# Editing a minibinder against a Pseudomonas carrier domain-containing protein

Target sequence: MNLSELKKLVQARIDEKANIILDEKVVNDGAAFGELQIYFCLRRILNKKATLEDFGVLHAVSDLLQATGIISANQTLGSRVAP

Starting binder: NSSAKAKFTGPAGALLYFLLFQLAIIMMLFKALADYVNTDDVKDVERRFNEAFEFYDELEEEFGDEPGFKVLKDFADLMREMLDKIIKDYEENN

A model of the two together, with the target as the first chain:
């Protein structure tokens, strides 16, 4: 497994969004800031440095999606729990 | 998923469906990528990414013109590039 190219892709997106935030001509950069948080999480995952907080967020989202019926416990999320 | 969509009626329901399904796609891709990094299971990440992309395509068909959709599209484009590189690396070593 060669993660180097994947890390380069994420770093390019981080740099792109950081430049938008630093560009004083951009009036509303809230979307770029939100996207950066997602790309930082991806970078942590690729470096095997995902935090308990990262997994906590994913777990909370999974619980909400199951509660609303958008996903089930046995769909594409890799659940091992029997129905 | 047409069954899940049936629960979300009216304008407020459509917006909630869009926001929650967007989260589902992002979460599916994050979990699949994290598992791939730890297991090197190319067939698993390919299957799970393609499942997420099927949901993405359904969402794009209905909500592709919504103001917030560009953020999801940019993320999905990155994930497709990642999958392409994962598959290419696998094929070059097999």
């Amino acid at each position: 497994m060669n993660l180097s190219e994947l890390k380069k892709l994420v770093q390019a997106r981080i740099d792109e969004k950081a430049n938008i935030i630093l560009d004083e001509k951009v009036v509303n950069d809230g979307a770029a800031f939100g996207e950066l948080q997602i790309y930082f999480c991806l970078r942590r995952i690729l470096n095997k440095k995902a935090t308990l907080e990262d997994f906590g967020v994913l777990h909370a989202v999974s619980d909400l999606l199951q509660a609303t019926g958008i996903i089930s416990a046995n769909q594409t999320l890799g659940s091992r729990v029997a129905p | 998923n047409s069954s899940a969509k049936a629960k979300f009626t009216g304008p407020a329901g459509a917006l909630l469906y869009f926001l929650l399904f967007q989260l589902a796609i992002i979460m599916m891709l994050f979990k699949a990528l994290a598992d791939y990094v730890n297991t090197d299971d190319v067939k698993d990440v390919e299957r799970r990414f393609n499942e997420a992309f099927e949901f993405y395509d359904e969402l794009e068909e209905e909500f592709g013109d919504e103001p917030g959709f560009k953020v999801l599209k940019d993320f999905a484009d990155l994930m497709r590039e990642m999958l392409d590189k994962i598959i290419k690396d696998y094929e070059e070593n097999n």

Every structure and outcome here comes from computation rather than experiment.

## Helix 2 and its neighbours

Step 1. Is the variant with Ala24 to Pro and Phe30 to Trp predicted to bind less well than the starting binder?

Result: Yes, far less well. Binder Ala24 meets target Leu65, and binder Phe30 rests against target Ile38, Cys41, Leu42 and Ile45. The variant cannot be placed reliably. Proline may disrupt helix 2, or tryptophan may crowd the interface.

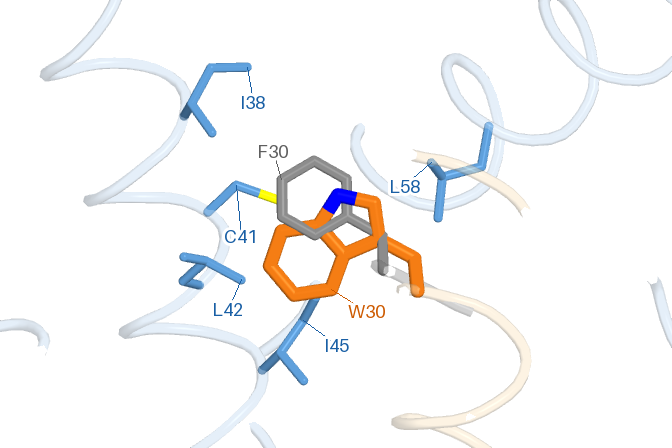
Phe30 to Trp overlaid on the earlier pose, with the old side chain gray, the new one orange, and target Ile38, Cys41, Leu42, Ile45 and Leu58 blue. The close-ups each come from a single predicted structure, whose polar contacts are dashed; the text counts only contacts that most of the models share.

Step 2. Do Leu23 to Arg and Glu51 to Asn favour or disfavour binding?

Result: They disfavour predicted binding. Binder Leu23 grazes target Val61, while binder Glu51 has no consistent partner. A charge beside valine may be unwelcome, but the variant's placement is uncertain.

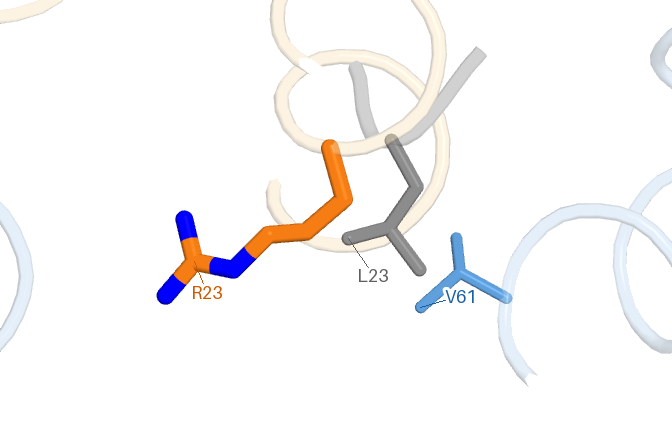
Leu23 to Arg beside target Val61.

Step 3. Do Phe21 to Tyr and Tyr36 to Val leave binding intact?

Result: No, they greatly impair modelled binding. The original rings cover target Ile70 and Met1, respectively. No dependable complex emerges; either a hydroxyl beside isoleucine or less coverage of methionine could be responsible.

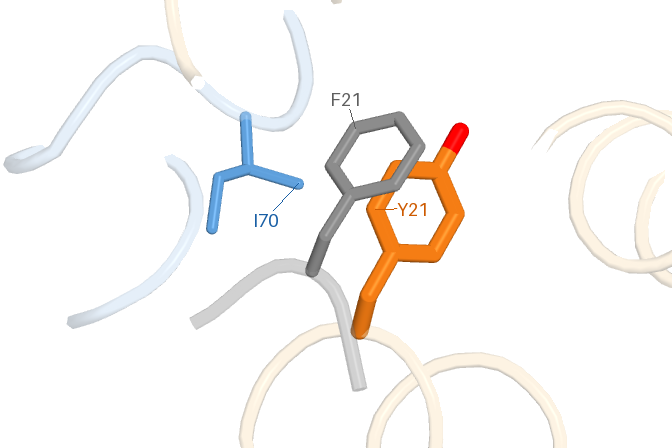
Phe21 to Tyr beside target Ile70.

Step 4. How do Ala4 to Leu and Lys31 to Leu affect the binder?

Result: It is predicted to underperform the current lead, still the starting design. Binder Ala4, in helix 1, touches target Ile70, and binder Lys31 brushes target Leu58 and Leu77. Leucine seems suited to such nonpolar neighbours, and without a reliable structure the loss remains unexplained.

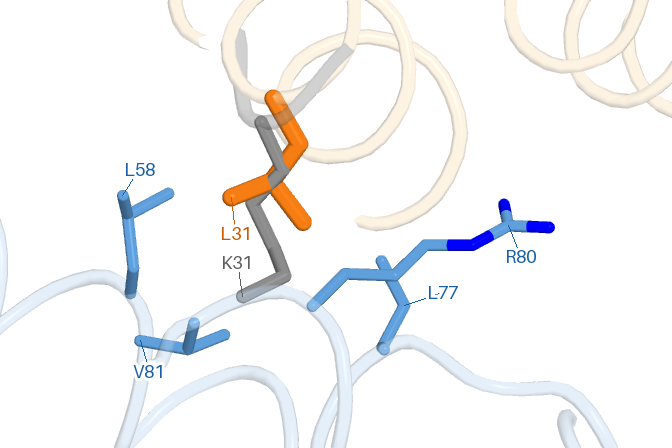
Lys31 to Leu near target Leu58 and Leu77.

## Across helices 2, 3 and 4

Step 5. What is the expected outcome of Lys31 to Thr and Lys85 to Ile?

Result: Binding is likely improved, and both edits are kept. Binder Thr31 settles against target Leu58 and Leu77. In helix 4, binder Ile85 gives up lysine's salt bridge to target Glu5 but still touches that residue and target Leu9, adding target Leu6. Shorter, uncharged side chains may fit these largely nonpolar patches better, though neither edit is tested alone. Binder Glu81 also gains a salt bridge to target Arg13.

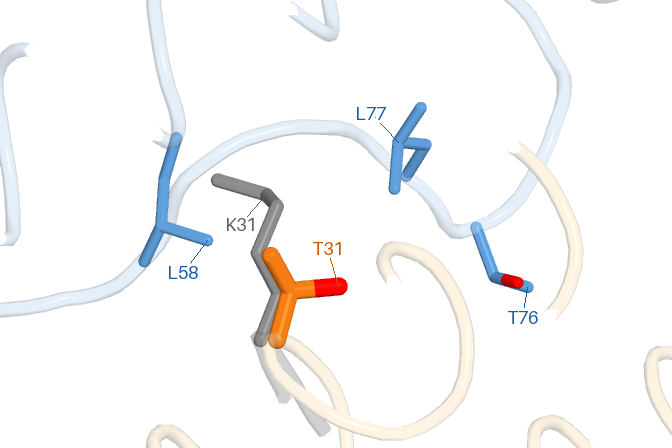
Lys31 to Thr near target Leu58, Thr76 and Leu77.

Step 6. With Asp44 to Glu and Ile86 to Leu, is predicted binding tighter or looser than the current lead's?

Result: Looser. Binder position 44, in helix 3, loses its salt bridge to target Arg80, while binder Leu86 still meets target Leu6. Elsewhere, binder Glu81 loses its bridge, and packing against target Leu42 and Leu46 thins, suggesting that even conservative edits can shift the fit.

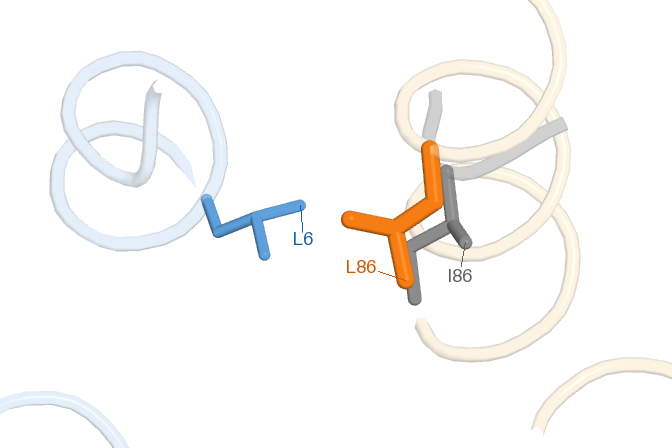
Ile86 to Leu beside target Leu6.

Step 7. Is the variant with Glu51 to Asp and Phe75 to Tyr predicted to bind less well?

Result: No, about as well, so the current lead stays. Binder position 51 still lacks a regular partner. The ring at binder position 75 keeps target Ile38 and trades target Leu42 for Tyr39, apparently accommodating the hydroxyl.

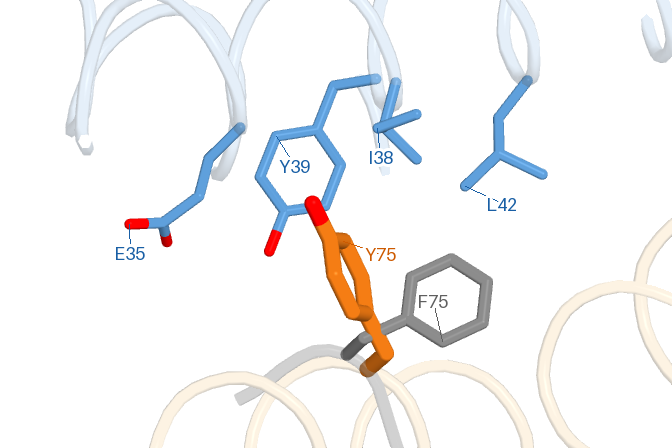
Phe75 to Tyr near target Ile38, Tyr39 and Leu42.

Step 8. Does Met27 to Val favour or disfavour binding?

Result: It favours predicted binding and is carried forward. Methionine reaches from helix 2 to target Leu58, Val61 and Leu77; valine sits against target Val61, Ser62 and Leu65. Its compactness may let the helix nestle closer, since binder Met28 and Thr31 gain contacts with target Gln75 and Thr76, respectively.

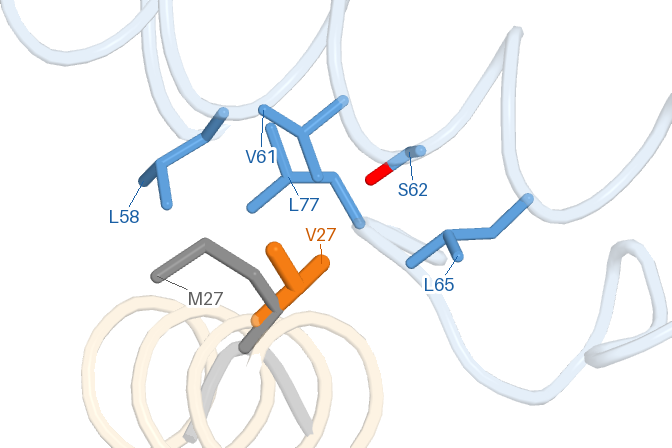
Met27 to Val among target Leu58, Val61, Ser62, Leu65 and Leu77.

Step 9. Does Leu78 to Tyr leave binding intact?

Result: No, it impairs computed binding. Leucine, in helix 4, lies against target Leu9, Arg13 and Tyr39. Tyrosine keeps these and hydrogen bonds to the backbone of target Leu9 and Val10, but binder Asp74 loses its backbone hydrogen bond to target Arg13. Making room for the ring may cost more than the new bonds return.

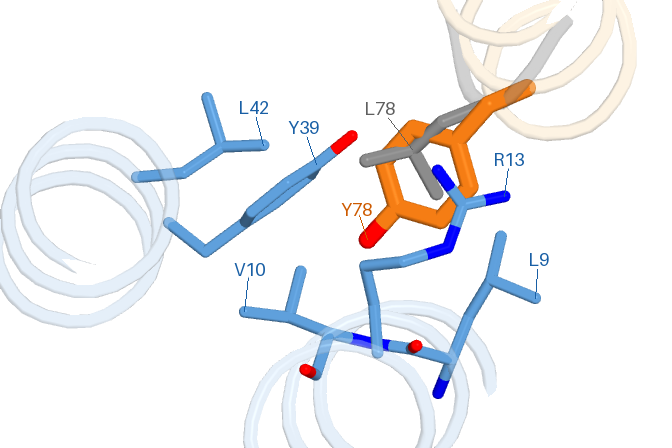
Leu78 to Tyr among target Leu9, Val10, Arg13 and Tyr39.

Step 10. How do Phe30 to Ile and Ala34 to Ile affect the binder?

Result: It is predicted to outperform the current lead and replaces it. Binder position 30 releases target Ile38, Cys41, Leu42 and Ile45, retaining only target Leu58. One turn along helix 2, where alanine only skims target Ile45 and Leu77, isoleucine engages both and adds target Phe55. Redistributing nonpolar bulk may improve the fit, although the edits' contributions cannot be separated.

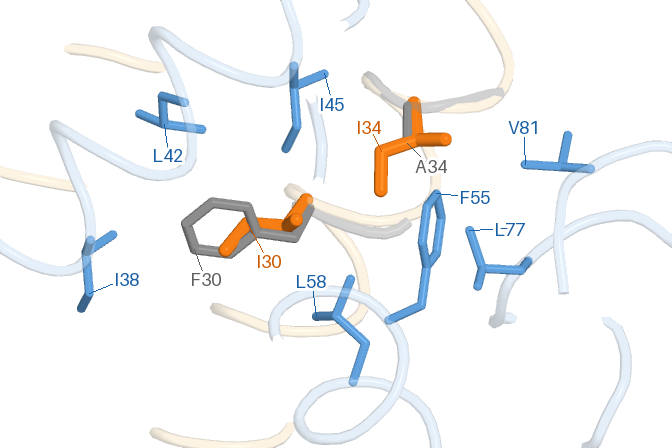
Phe30 to Ile and Ala34 to Ile near target Ile45, Phe55, Leu58 and Leu77.

## Around target Leu6

Step 11. What is the expected outcome of Glu51 to Lys and Met82 to Trp?

Result: Binding is likely much impaired. Binder Glu51 lightly touches target Gln75, and binder Met82 leans on target Leu6. With no trustworthy bound arrangement, charge reversal and added bulk both remain possible causes.

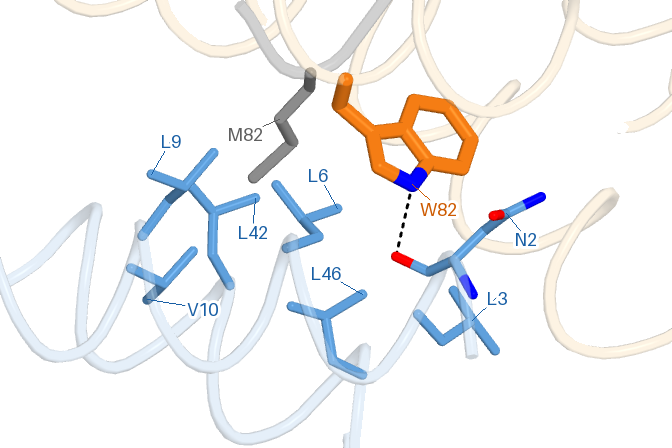
Met82 to Trp near target Leu6, Leu9 and Val10.

Step 12. With Met82 to Tyr alone, is predicted binding tighter or looser?

Result: Much looser. This complex is also uncertain, but here one edit is responsible. The surface around target Leu6 probably suits flexible methionine better than a rigid ring, which could also explain step 11.

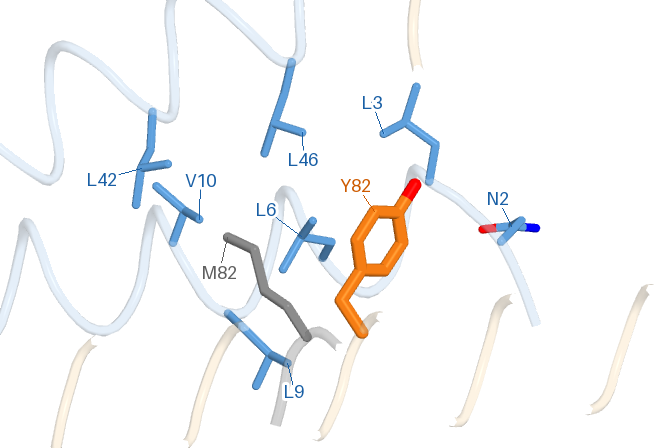
Met82 to Tyr near target Leu6, Leu9 and Val10.

Step 13. Is the variant with Leu20 to Tyr and Ile86 to Tyr predicted to bind less well?

Result: Yes, far less well. Binder position 20 keeps target Ile70 but loses target Leu65, and binder position 86 lets go of target Leu6. Binder Val27 and Ile34 also lose some packing. One or both rings may be too large or polar for these leucine surfaces.

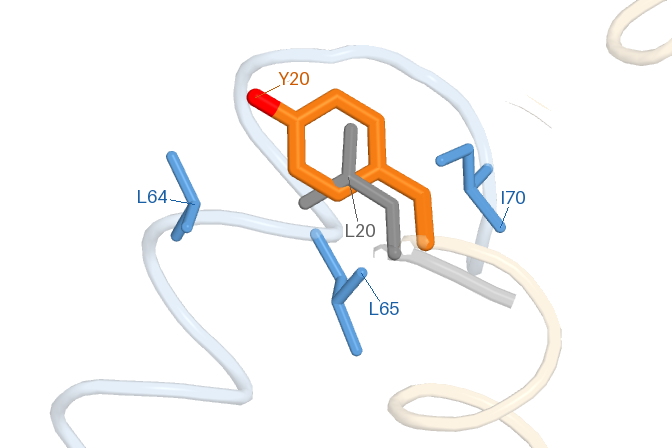
Leu20 to Tyr near target Leu64, Leu65 and Ile70.

## The far end of helix 2 and adjoining helices

Step 14. Does Ile34 to Tyr favour or disfavour binding?

Result: It is predicted to do neither, and isoleucine stays. Both side chains contact target Ile45, Phe55 and Leu77, suggesting that this patch has room for either shape.

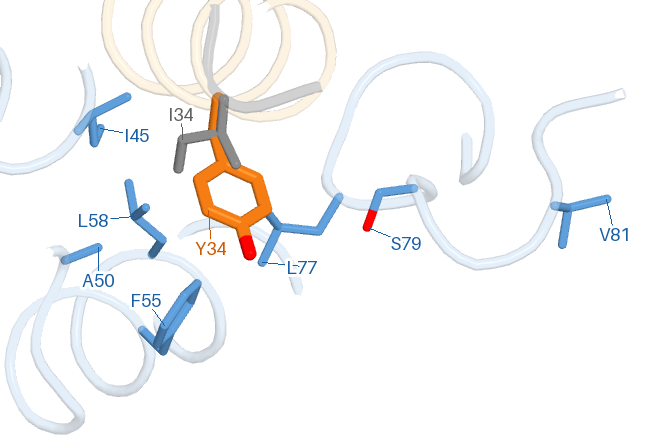
Ile34 to Tyr near target Ile45, Phe55 and Leu77.

Step 15. Do Thr31 to Gln and Tyr36 to Gln leave binding intact?

Result: No, modelled binding falls sharply. Binder Thr31 fits against target Thr76 and Leu77, and binder Tyr36 against target Met1. Flexible, polar glutamine may replace this packing poorly, though the variant's contacts cannot be established.

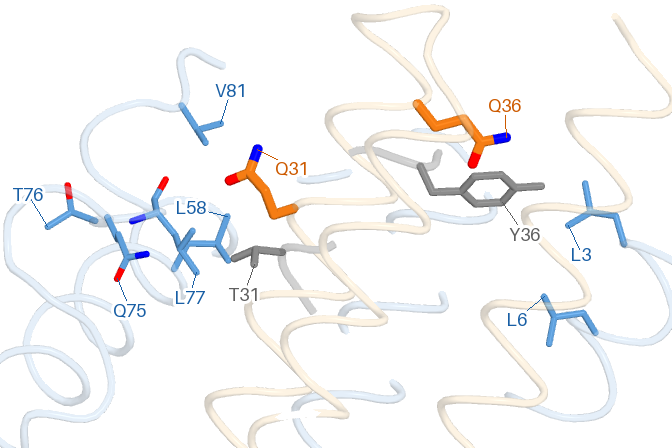
Thr31 to Gln and Tyr36 to Gln with target Leu3, Leu6, Thr76 and Leu77.

Step 16. How do Arg48 to Ala and Leu78 to Tyr affect the binder?

Result: It is predicted to fall far below the current lead. Alanine removes the hydrogen bond from binder Arg48, in helix 3, to the backbone of target Thr76. Binder Tyr78 again bonds to the backbone of target Val10. Tyrosine alone is unfavourable in step 9; losing arginine may add to the cost, but the two steps start from different leads.

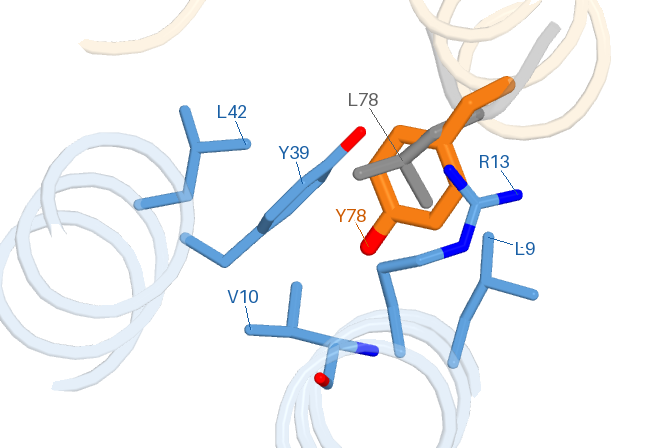
Leu78 to Tyr among target Leu9, Val10, Arg13 and Tyr39.

## The whole interface

The best design carries Met27 to Val, Phe30 to Ile, Lys31 to Thr, Ala34 to Ile and Lys85 to Ile, and is predicted to bind far better than the start.

Final sequence: NSSAKAKFTGPAGALLYFLLFQLAIIVMLITALIDYVNTDDVKDVERRFNEAFEFYDELEEEFGDEPGFKVLKDFADLMREMLDIIIKDYEENN

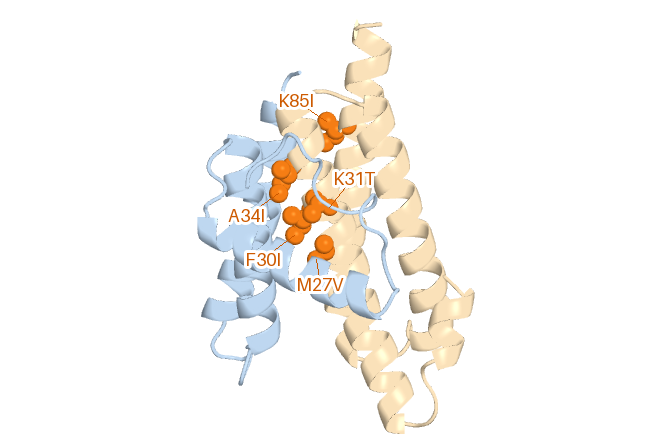
The final complex, with the target pale blue, the binder pale orange and the changed side chains as orange spheres.

On binder helix 2, the predictions favour compact, branched side chains: Val27 against target Val61 and Leu65, Ile30 against target Leu58, and Thr31 against target Thr76 and Leu77. Binder position 34 accepts isoleucine or tyrosine over target Ile45, Phe55 and Leu77.

On binder helix 4, they favour nonpolar, nonaromatic Leu78, Met82, Ile85 and Ile86 along the surface around target Leu6 and Leu9, with either phenylalanine or tyrosine at binder position 75. Binder Asp74 and Glu81 add salt bridges to target Lys17 and Arg13, respectively.

The predictions argue most directly against tyrosine at binder positions 78 and 82. Paired edits also caution against proline within helix 2, arginine at binder position 23, tyrosine at 20 or 86, and replacing binder Tyr36 or Arg48.